# Editing a nanobody against a HAD family hydrolase

The target is a HAD family hydrolase from Planctomycetota.

Target sequence: MNIAFDIDDTITRHPVFFALVSQALVQAGHRVLILTFRDEHYRETTEADLHTWGITYDQLICWSMETCDLADIDTWKAEECRRHGVDVFFEDDPDVLARVDAATVCFMPFGSVSKSQKWNLTTARR

Starting nanobody, numbered sequentially along the chain: QVQLQESGGGLVQPGGSLRLSCAASGTDLELSVSGWYRQAPGKERELVASIGYLGRALYAESVEGRFTISRDNVKNTLYLQMNSLKPEDTAMYYCRDRGSSSWGQGTQVTVSS

This is the structural model for those sequences.
């Protein structure tokens, strides 16, 4: 299967969990993709962060101001999911998930290591 | 944890100017795309302007030529310079960071008719 993870407020909210899951998925012969709005210009910094968190991945897909149109930002992650045949997508942004094909299994992670955050399932981000 | 704090809203006459600020902490705005959105009473939230790497920007048609989005990477702060304000610009203005999918609490802009 092709499994995609967002970085910010997905991996970064639960880095130990996503490190374990990414390793297990790759060891089981699945393809792990990282799909992020972090710009391609910062690829090396992003890869260093992923290594620090212990994330195992086959491909890092970054937004790029040089090749992507800002007018398409609301649909870009959904289109990348389609292009890469993503079967499962972990993403915290409901506006992104609303555009993803119905055939893709989506998970929106909740919870935080920050004690200042609280669960609020009725306040979708808009 | 990412936090966004808007400021700079207020009451202004038609034709006036305001500068909105959005101070970010817990993330670097430079890494991704950020922007300003607005919501008038009874209306849906709409994009005003977005800015990405190298300061490339996109504006809503209704504000192009009047508003300027900018970012100070040292202060980690997003700005919206609003000139030639109209009563139609009256709304709550929110900043957003697409990297962290975060929103601020908003700042009210009121243009008197």
């Amino acid at each position: 299967m092709n499994i995609a993870f967002d970085i910010d407020d997905t991996i970064t909210r639960h880095p130990v969990f996503f490190a374990l899951v990414s390793q297990a998925l790759v060891q089981a012969g699945h393809r792990v993709l990282i799909l992020t709005f972090r710009d391609e210009h910062y690829r090396e910094t992003t890869e260093a962060d992923l290594h620090t968190w212990g994330i195992t991945y086959d491909q890092l897909i970054c937004w790029s101001m040089e090749t992507c149109d800002l007018a398409d930002i609301d649909t870009w992650k959904a289109e990348e999911c389609r292009r890469h045949g993503v079967d499962v997508f972990f993403e915290d942004d409901p506006d992104v998930l609303a555009r993803v094909d119905a055939a893709t299994v989506c998970f929106m992670p909740f919870g935080s290591v920050s004690k200042s955050q609280k669960w609020n399932l009725t306040t979708a981000r808009r | 944890q990412v936090q966004l704090q808007e400021s700079g809203g207020g009451l202004v006459q038609p034709g006036g100017s305001l500068r909105l600020s959005c101070a970010a902490s817990g993330t670097d705005l430079e890494l991704s795309v950020s922007g300003w959105y607005r919501q008038a009473p009874g209306k849906e939230r709409e994009l005003v302007a977005s800015i990405g790497y190298l300061g490339r920007a996109l504006y809503a048609e209704s504000v192009e030529g009047r508003f300027t989005i900018s970012r100070d990477n040292v202060k980690n702060t997003l700005y919206l310079q609003m000139n030639s304000l109209k009563p139609e610009d009256t709304a709550m203005y929110y900043c957003r960071d697409r990297g962290s999918s975060s929103w601020g609490q908003g700042t009210q802009v009121t243009v008197s008719s």

Every structure and binding outcome here is a computed prediction, and none has been measured.

## 1. Y53F/A57E

Say we engineer Y53F/A57E into CDR2 of the starting design, our first template. Gain, loss, or no real change in binding?

Prediction: Loss. Without its hydroxyl, residue 53 cannot hydrogen-bond to target H41, and it also leaves target M65. Residue 57 only grazes target L70, before and after. The missing contacts may explain the loss, though neither edit is tested alone.

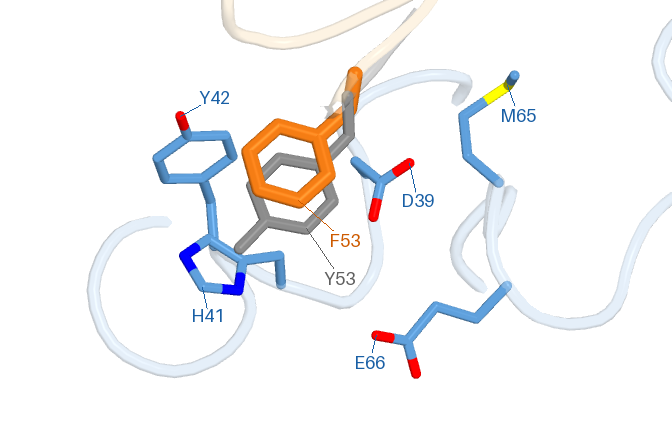
Y53F near target D39, H41, Y42 and M65, with the old side chain gray, the new one orange and target residues blue. Throughout, dashed lines are the polar contacts of just the one model drawn; only those that persist from model to model count as bonds in the text.

## 2. G99S/S101A

Does G99S/S101A in CDR3 improve binding, or is it a liability?

Prediction: It's a liability. S99 settles against target D8, and A101 bonds to target D92 through its backbone, but serine's hydrogen bond to target D93 goes. The binder's Y53 also loses its bond to target H41, and the new contacts apparently fail to compensate.

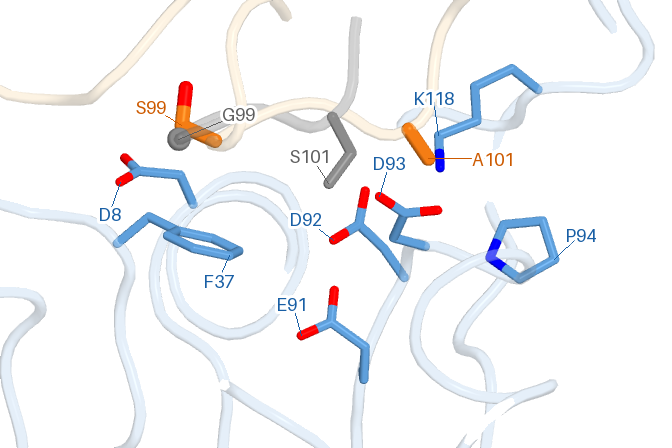
G99S/S101A near target D8, F37, D92 and D93.

## 3. R98I/S101Y

Does R98I/S101Y in CDR3 make the binder–target association less stable?

Prediction: Yes, far less stable. The mutant cannot be placed reliably, so its contacts are unknown. Isoleucine cannot reproduce R98's salt bridge to target D74, and tyrosine may be too bulky for the spot beside target D93.

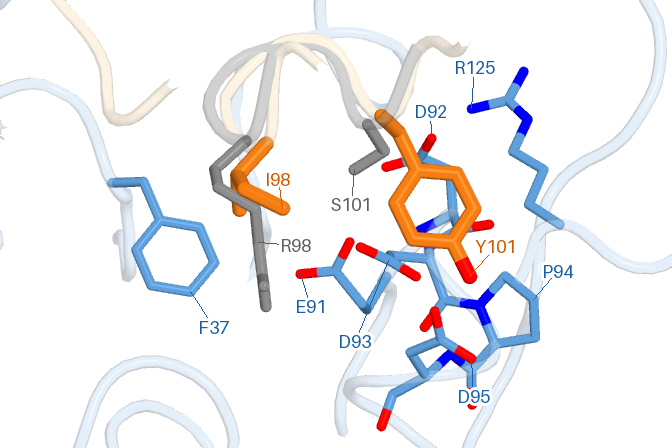
R98I/S101Y laid onto the template's pose, near target F37, D92, D93 and D95.

## 4. G52M/S101Y

Would G52M/S101Y be considered an affinity-maturing change?

Prediction: No, it erodes affinity severely. Again, no dependable binding geometry emerges. S101Y is the shared suspect, but methionine also adds bulk in CDR2, where glycine only brushes target M65.

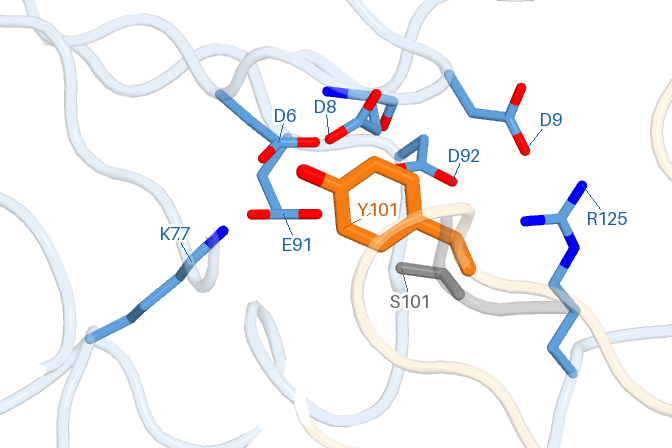
S101Y laid onto the template's pose, near target D8, D9, E91 and D92.

## 5. L31I/R56K

Rate L31I/R56K as positive, negative, or null for affinity.

Prediction: Null, most likely. In CDR1, I31 keeps the backbone-to-backbone hydrogen bond with target D39 and the contact with Y42, and adds target R38. In CDR2, K56 rests on target M65 as arginine does. Both edits preserve side-chain character, which fits the flat result. The template stays unchanged.

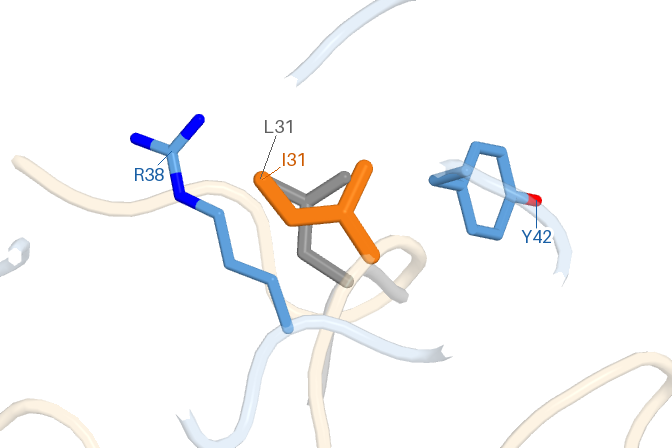
L31I beside target R38 and Y42.

## 6. L31I/S100Y

Say we introduce L31I/S100Y. Gain, loss, or no real change in binding?

Prediction: Gain. In CDR3, S100 hardly reaches the target, whereas tyrosine lies against target D8 and D9 and hydrogen-bonds to D8. I31 trades target Y42 for R38, and the binder's framework Y37 gains a hydrogen bond to target D74. Since L31I appears in the neutral mutant 5, tyrosine's reach is the likelier cause, though unproven. This mutant becomes the template.

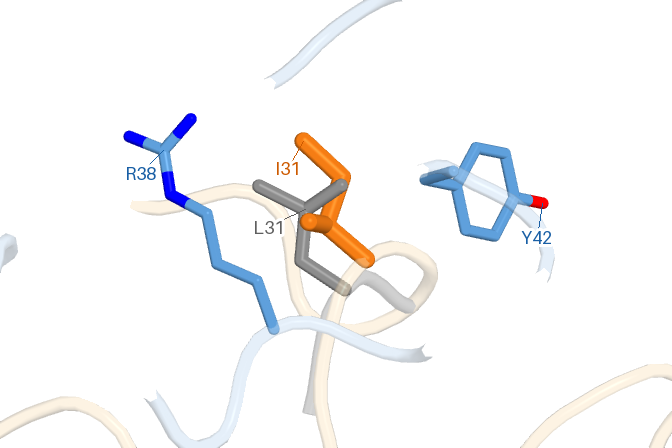
L31I beside target R38 and Y42.

## 7. R56K/R98W

Does R56K/R98W help binding, or is it a liability?

Prediction: It's a liability. K56 still touches target M65. W98 keeps contact with target F37 and I73 but replaces the salt bridge to D74 with a hydrogen bond. R56K is tolerated in mutant 5, so suspicion falls on removing a positive charge from this acidic neighborhood.

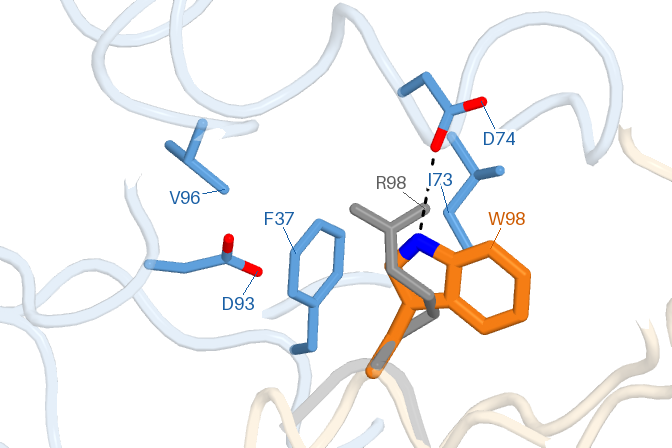
R98W near target F37, I73, D74 and D93.

## 8. G52N/G99R

Does G52N/G99R destabilize the binder–target association?

Prediction: Yes, greatly. Both new side chains make contact, N52 with target M65 and R99 with target D8, F37 and R38. However, R99 brings its positive charge close to that of R38, and the binder's I31 loses hold of R38. Repulsion is a plausible cause, as is losing two glycines that may let the loops fit.

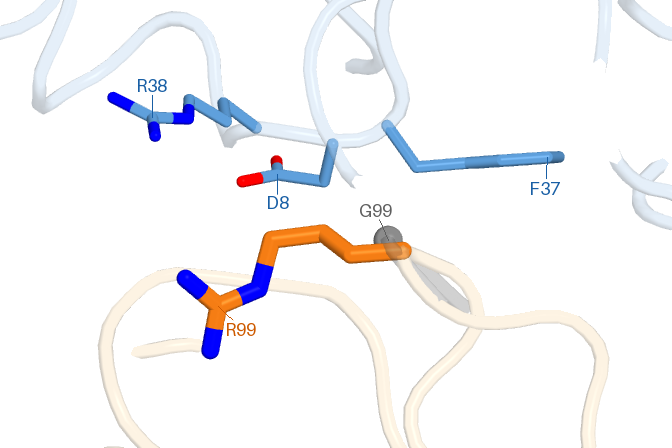
G99R near target D8, F37 and R38.

## 9. R96N/Y100R

Would R96N/Y100R in CDR3 count as affinity maturation?

Prediction: No, it erodes affinity. R100 forms salt bridges with target D8 and D9, but N96 gives up those with target D93 and D95 and finds no lasting partner. The new ion pairs apparently cannot replace the old ones and the tyrosine ring together.

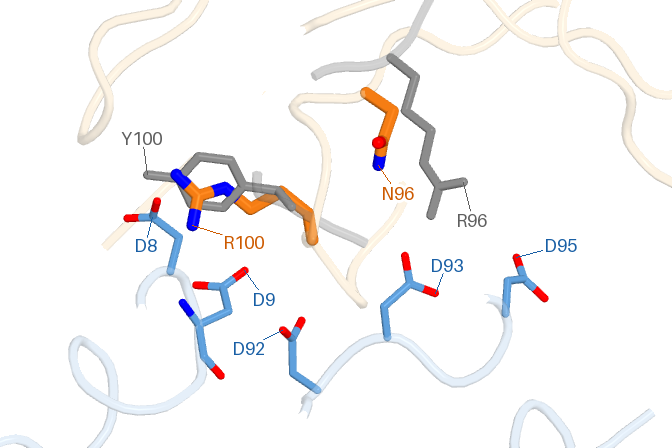
R96N/Y100R near target D8, D9, D93 and D95.

## 10. S32D/S101N

Rate S32D/S101N as positive, negative, or null for affinity.

Prediction: Strongly negative, most likely. In CDR1, residue 32 loses contact with target F37 and sets a carboxylate near target D8, where repulsion is expected. The template's S101 now hydrogen-bonds to target D92; N101 bonds to that residue's backbone and also touches P94. Either edit could contribute.

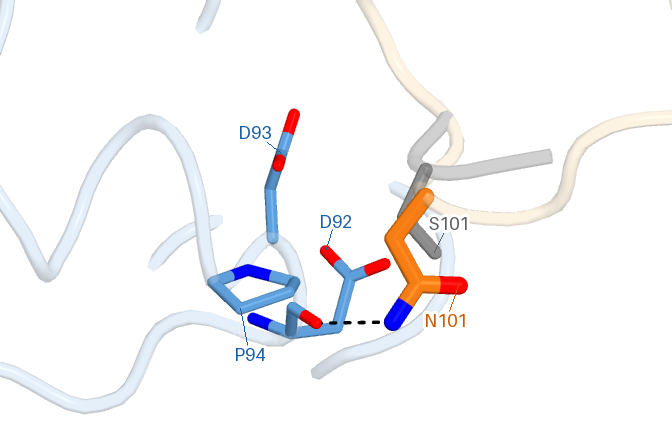
S101N near target D92, D93 and P94.

## 11. G52V/S101N

Say we build in G52V/S101N. Gain, loss, or no real change in binding?

Prediction: A large loss. V52 reaches target W63 and L70, while N101 gives up target D92 and touches only D93. The binder's Y37 also loses its bond to target D74. Valine's added hydrophobic contact may come at the price of displacing the rest of the interface.

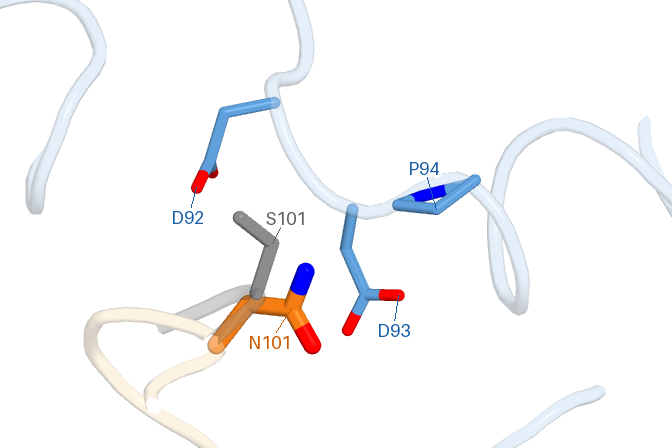
S101N near target D92, D93 and P94.

## 12. S32F/V33P

Does S32F/V33P in CDR1 improve binding, or is it a liability?

Prediction: It improves binding. Serine touches only target F37, whereas F32 spans target D8, F37 and R38. P33 keeps valine's contacts with target F37 and W63 and may stiffen the loop. Broader coverage plausibly outweighs the loss of Y100's hydrogen bond to target D8, though the edits share the credit. This mutant becomes the template.

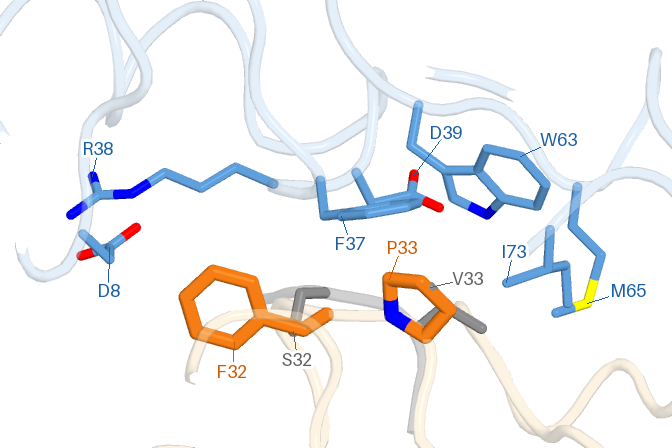
S32F/V33P near target D8, F37, R38 and W63.

## 13. Y100E/S101L

Does Y100E/S101L make the association less stable?

Prediction: Yes, much less stable. E100 abandons tyrosine's contacts with target D8 and D9, as might be expected of an acid facing acids. L101 still touches target D93 but cannot make serine's hydrogen bond to D92. The binder's R98 also loses a salt bridge it makes with target D93 in the template.

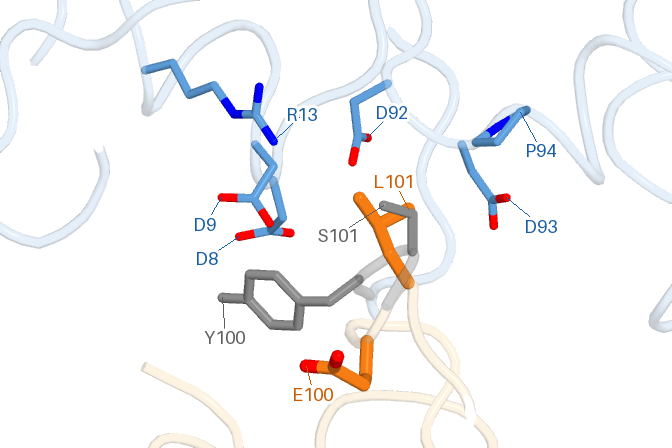
Y100E/S101L near target D8, D9, D92 and D93.

## 14. E30Q/S101T

Would E30Q/S101T be considered an affinity-maturing change?

Prediction: Yes, it matures affinity. In CDR1, Q30 lets go of target Y42, while the binder's I31 picks it up. T101 sits against both target D92 and D93, without serine's hydrogen bond. The contacts do not clearly explain the gain, though shedding a negative charge may suit this acidic surface. This mutant becomes the template.

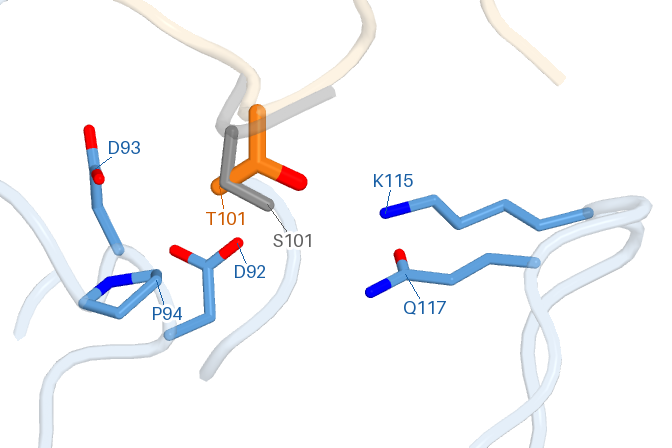
S101T near target D92, D93 and P94.

## 15. F32L/R56L

Rate F32L/R56L as positive, negative, or null for affinity.

Prediction: Strongly negative, most likely. In this template, R56 hydrogen-bonds to the backbone of target M65, E66 and C68. Leucine cannot, and only rests on M65. L32 keeps target F37 and R38 but no longer reaches D8. Both losses may matter.

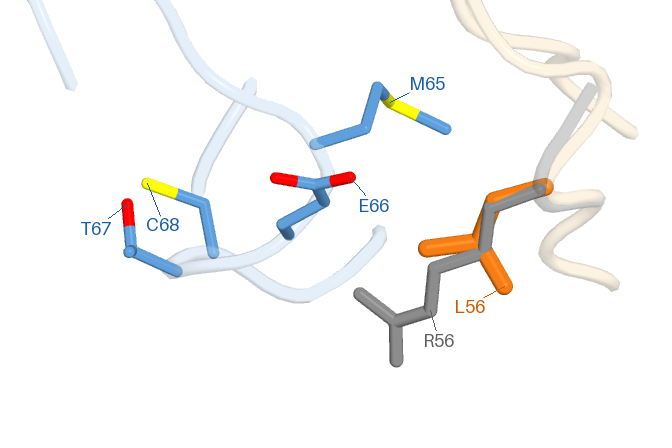
R56L beside target M65, E66, T67 and C68.

## 16. R98F/T101E

Say we engineer in R98F/T101E. Gain, loss, or no real change in binding?

Prediction: A large loss. F98 lies against target F37 and I73 but forfeits the salt bridges to D74 and D93. E101 puts a negative charge beside target D93, and the binder's R96 loses its bridge to target D95. Poorer charge matching is the likely explanation.

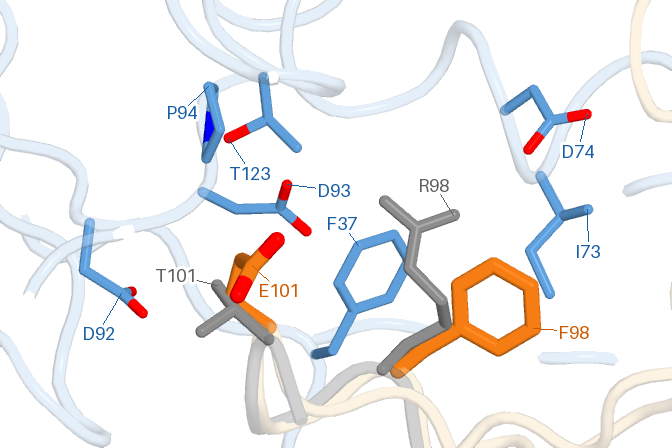
R98F/T101E near target F37, I73, D74 and D93.

## The best design

Mutant 14 is best overall, carrying E30Q/L31I/S32F/V33P/S100Y/S101T. It is predicted to bind far better than the starting design, through a confidently modelled interface.

Final sequence: QVQLQESGGGLVQPGGSLRLSCAASGTDLQIFPSGWYRQAPGKERELVASIGYLGRALYAESVEGRFTISRDNVKNTLYLQMNSLKPEDTAMYYCRDRGYTSWGQGTQVTVSS

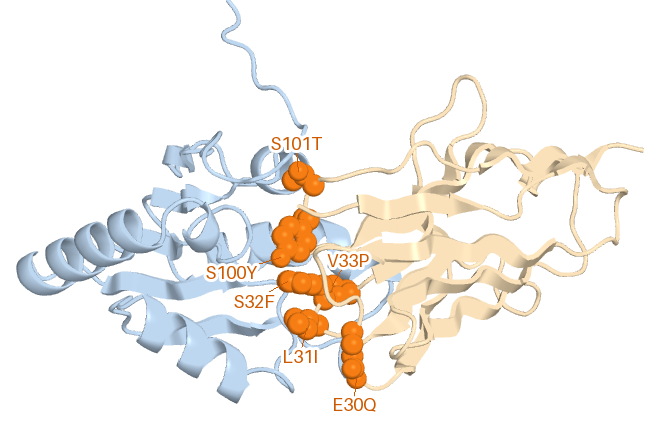
The final complex, with the target pale blue, the binder pale orange and side chains that differ from the start as orange spheres.

## What this target wants

Because edits come in pairs, preferences at single positions are inferences. In CDR3, the predictions favor arginines at 96 and 98 to pair with target D74, D93 and D95, and tyrosine at 100 to cover target D8 and D9. Position 101 seems to need a small hydroxyl-bearing side chain, serine or threonine, beside target D92 and D93.

In CDR1, they favor an aliphatic residue at 31, with its backbone bonded to target D39, and F32 with P33 over the target's F37, R38 and W63. In CDR2, they favor Y53 beside target H41 and a long, basic side chain at 56, where arginine can bond to the target's backbone. The binder's framework Y37 bonds to target D74, while its L47 and CDR2 L58 cover the patch around target L70.

The predictions disfavor acids at binder positions 32, 100 and 101, uncharged replacements for R96 or R98, and positive charge at 99 beside target R38. They also favor keeping the glycines at 52 and 99, since every mutant that replaces either fares worse, even with new contacts.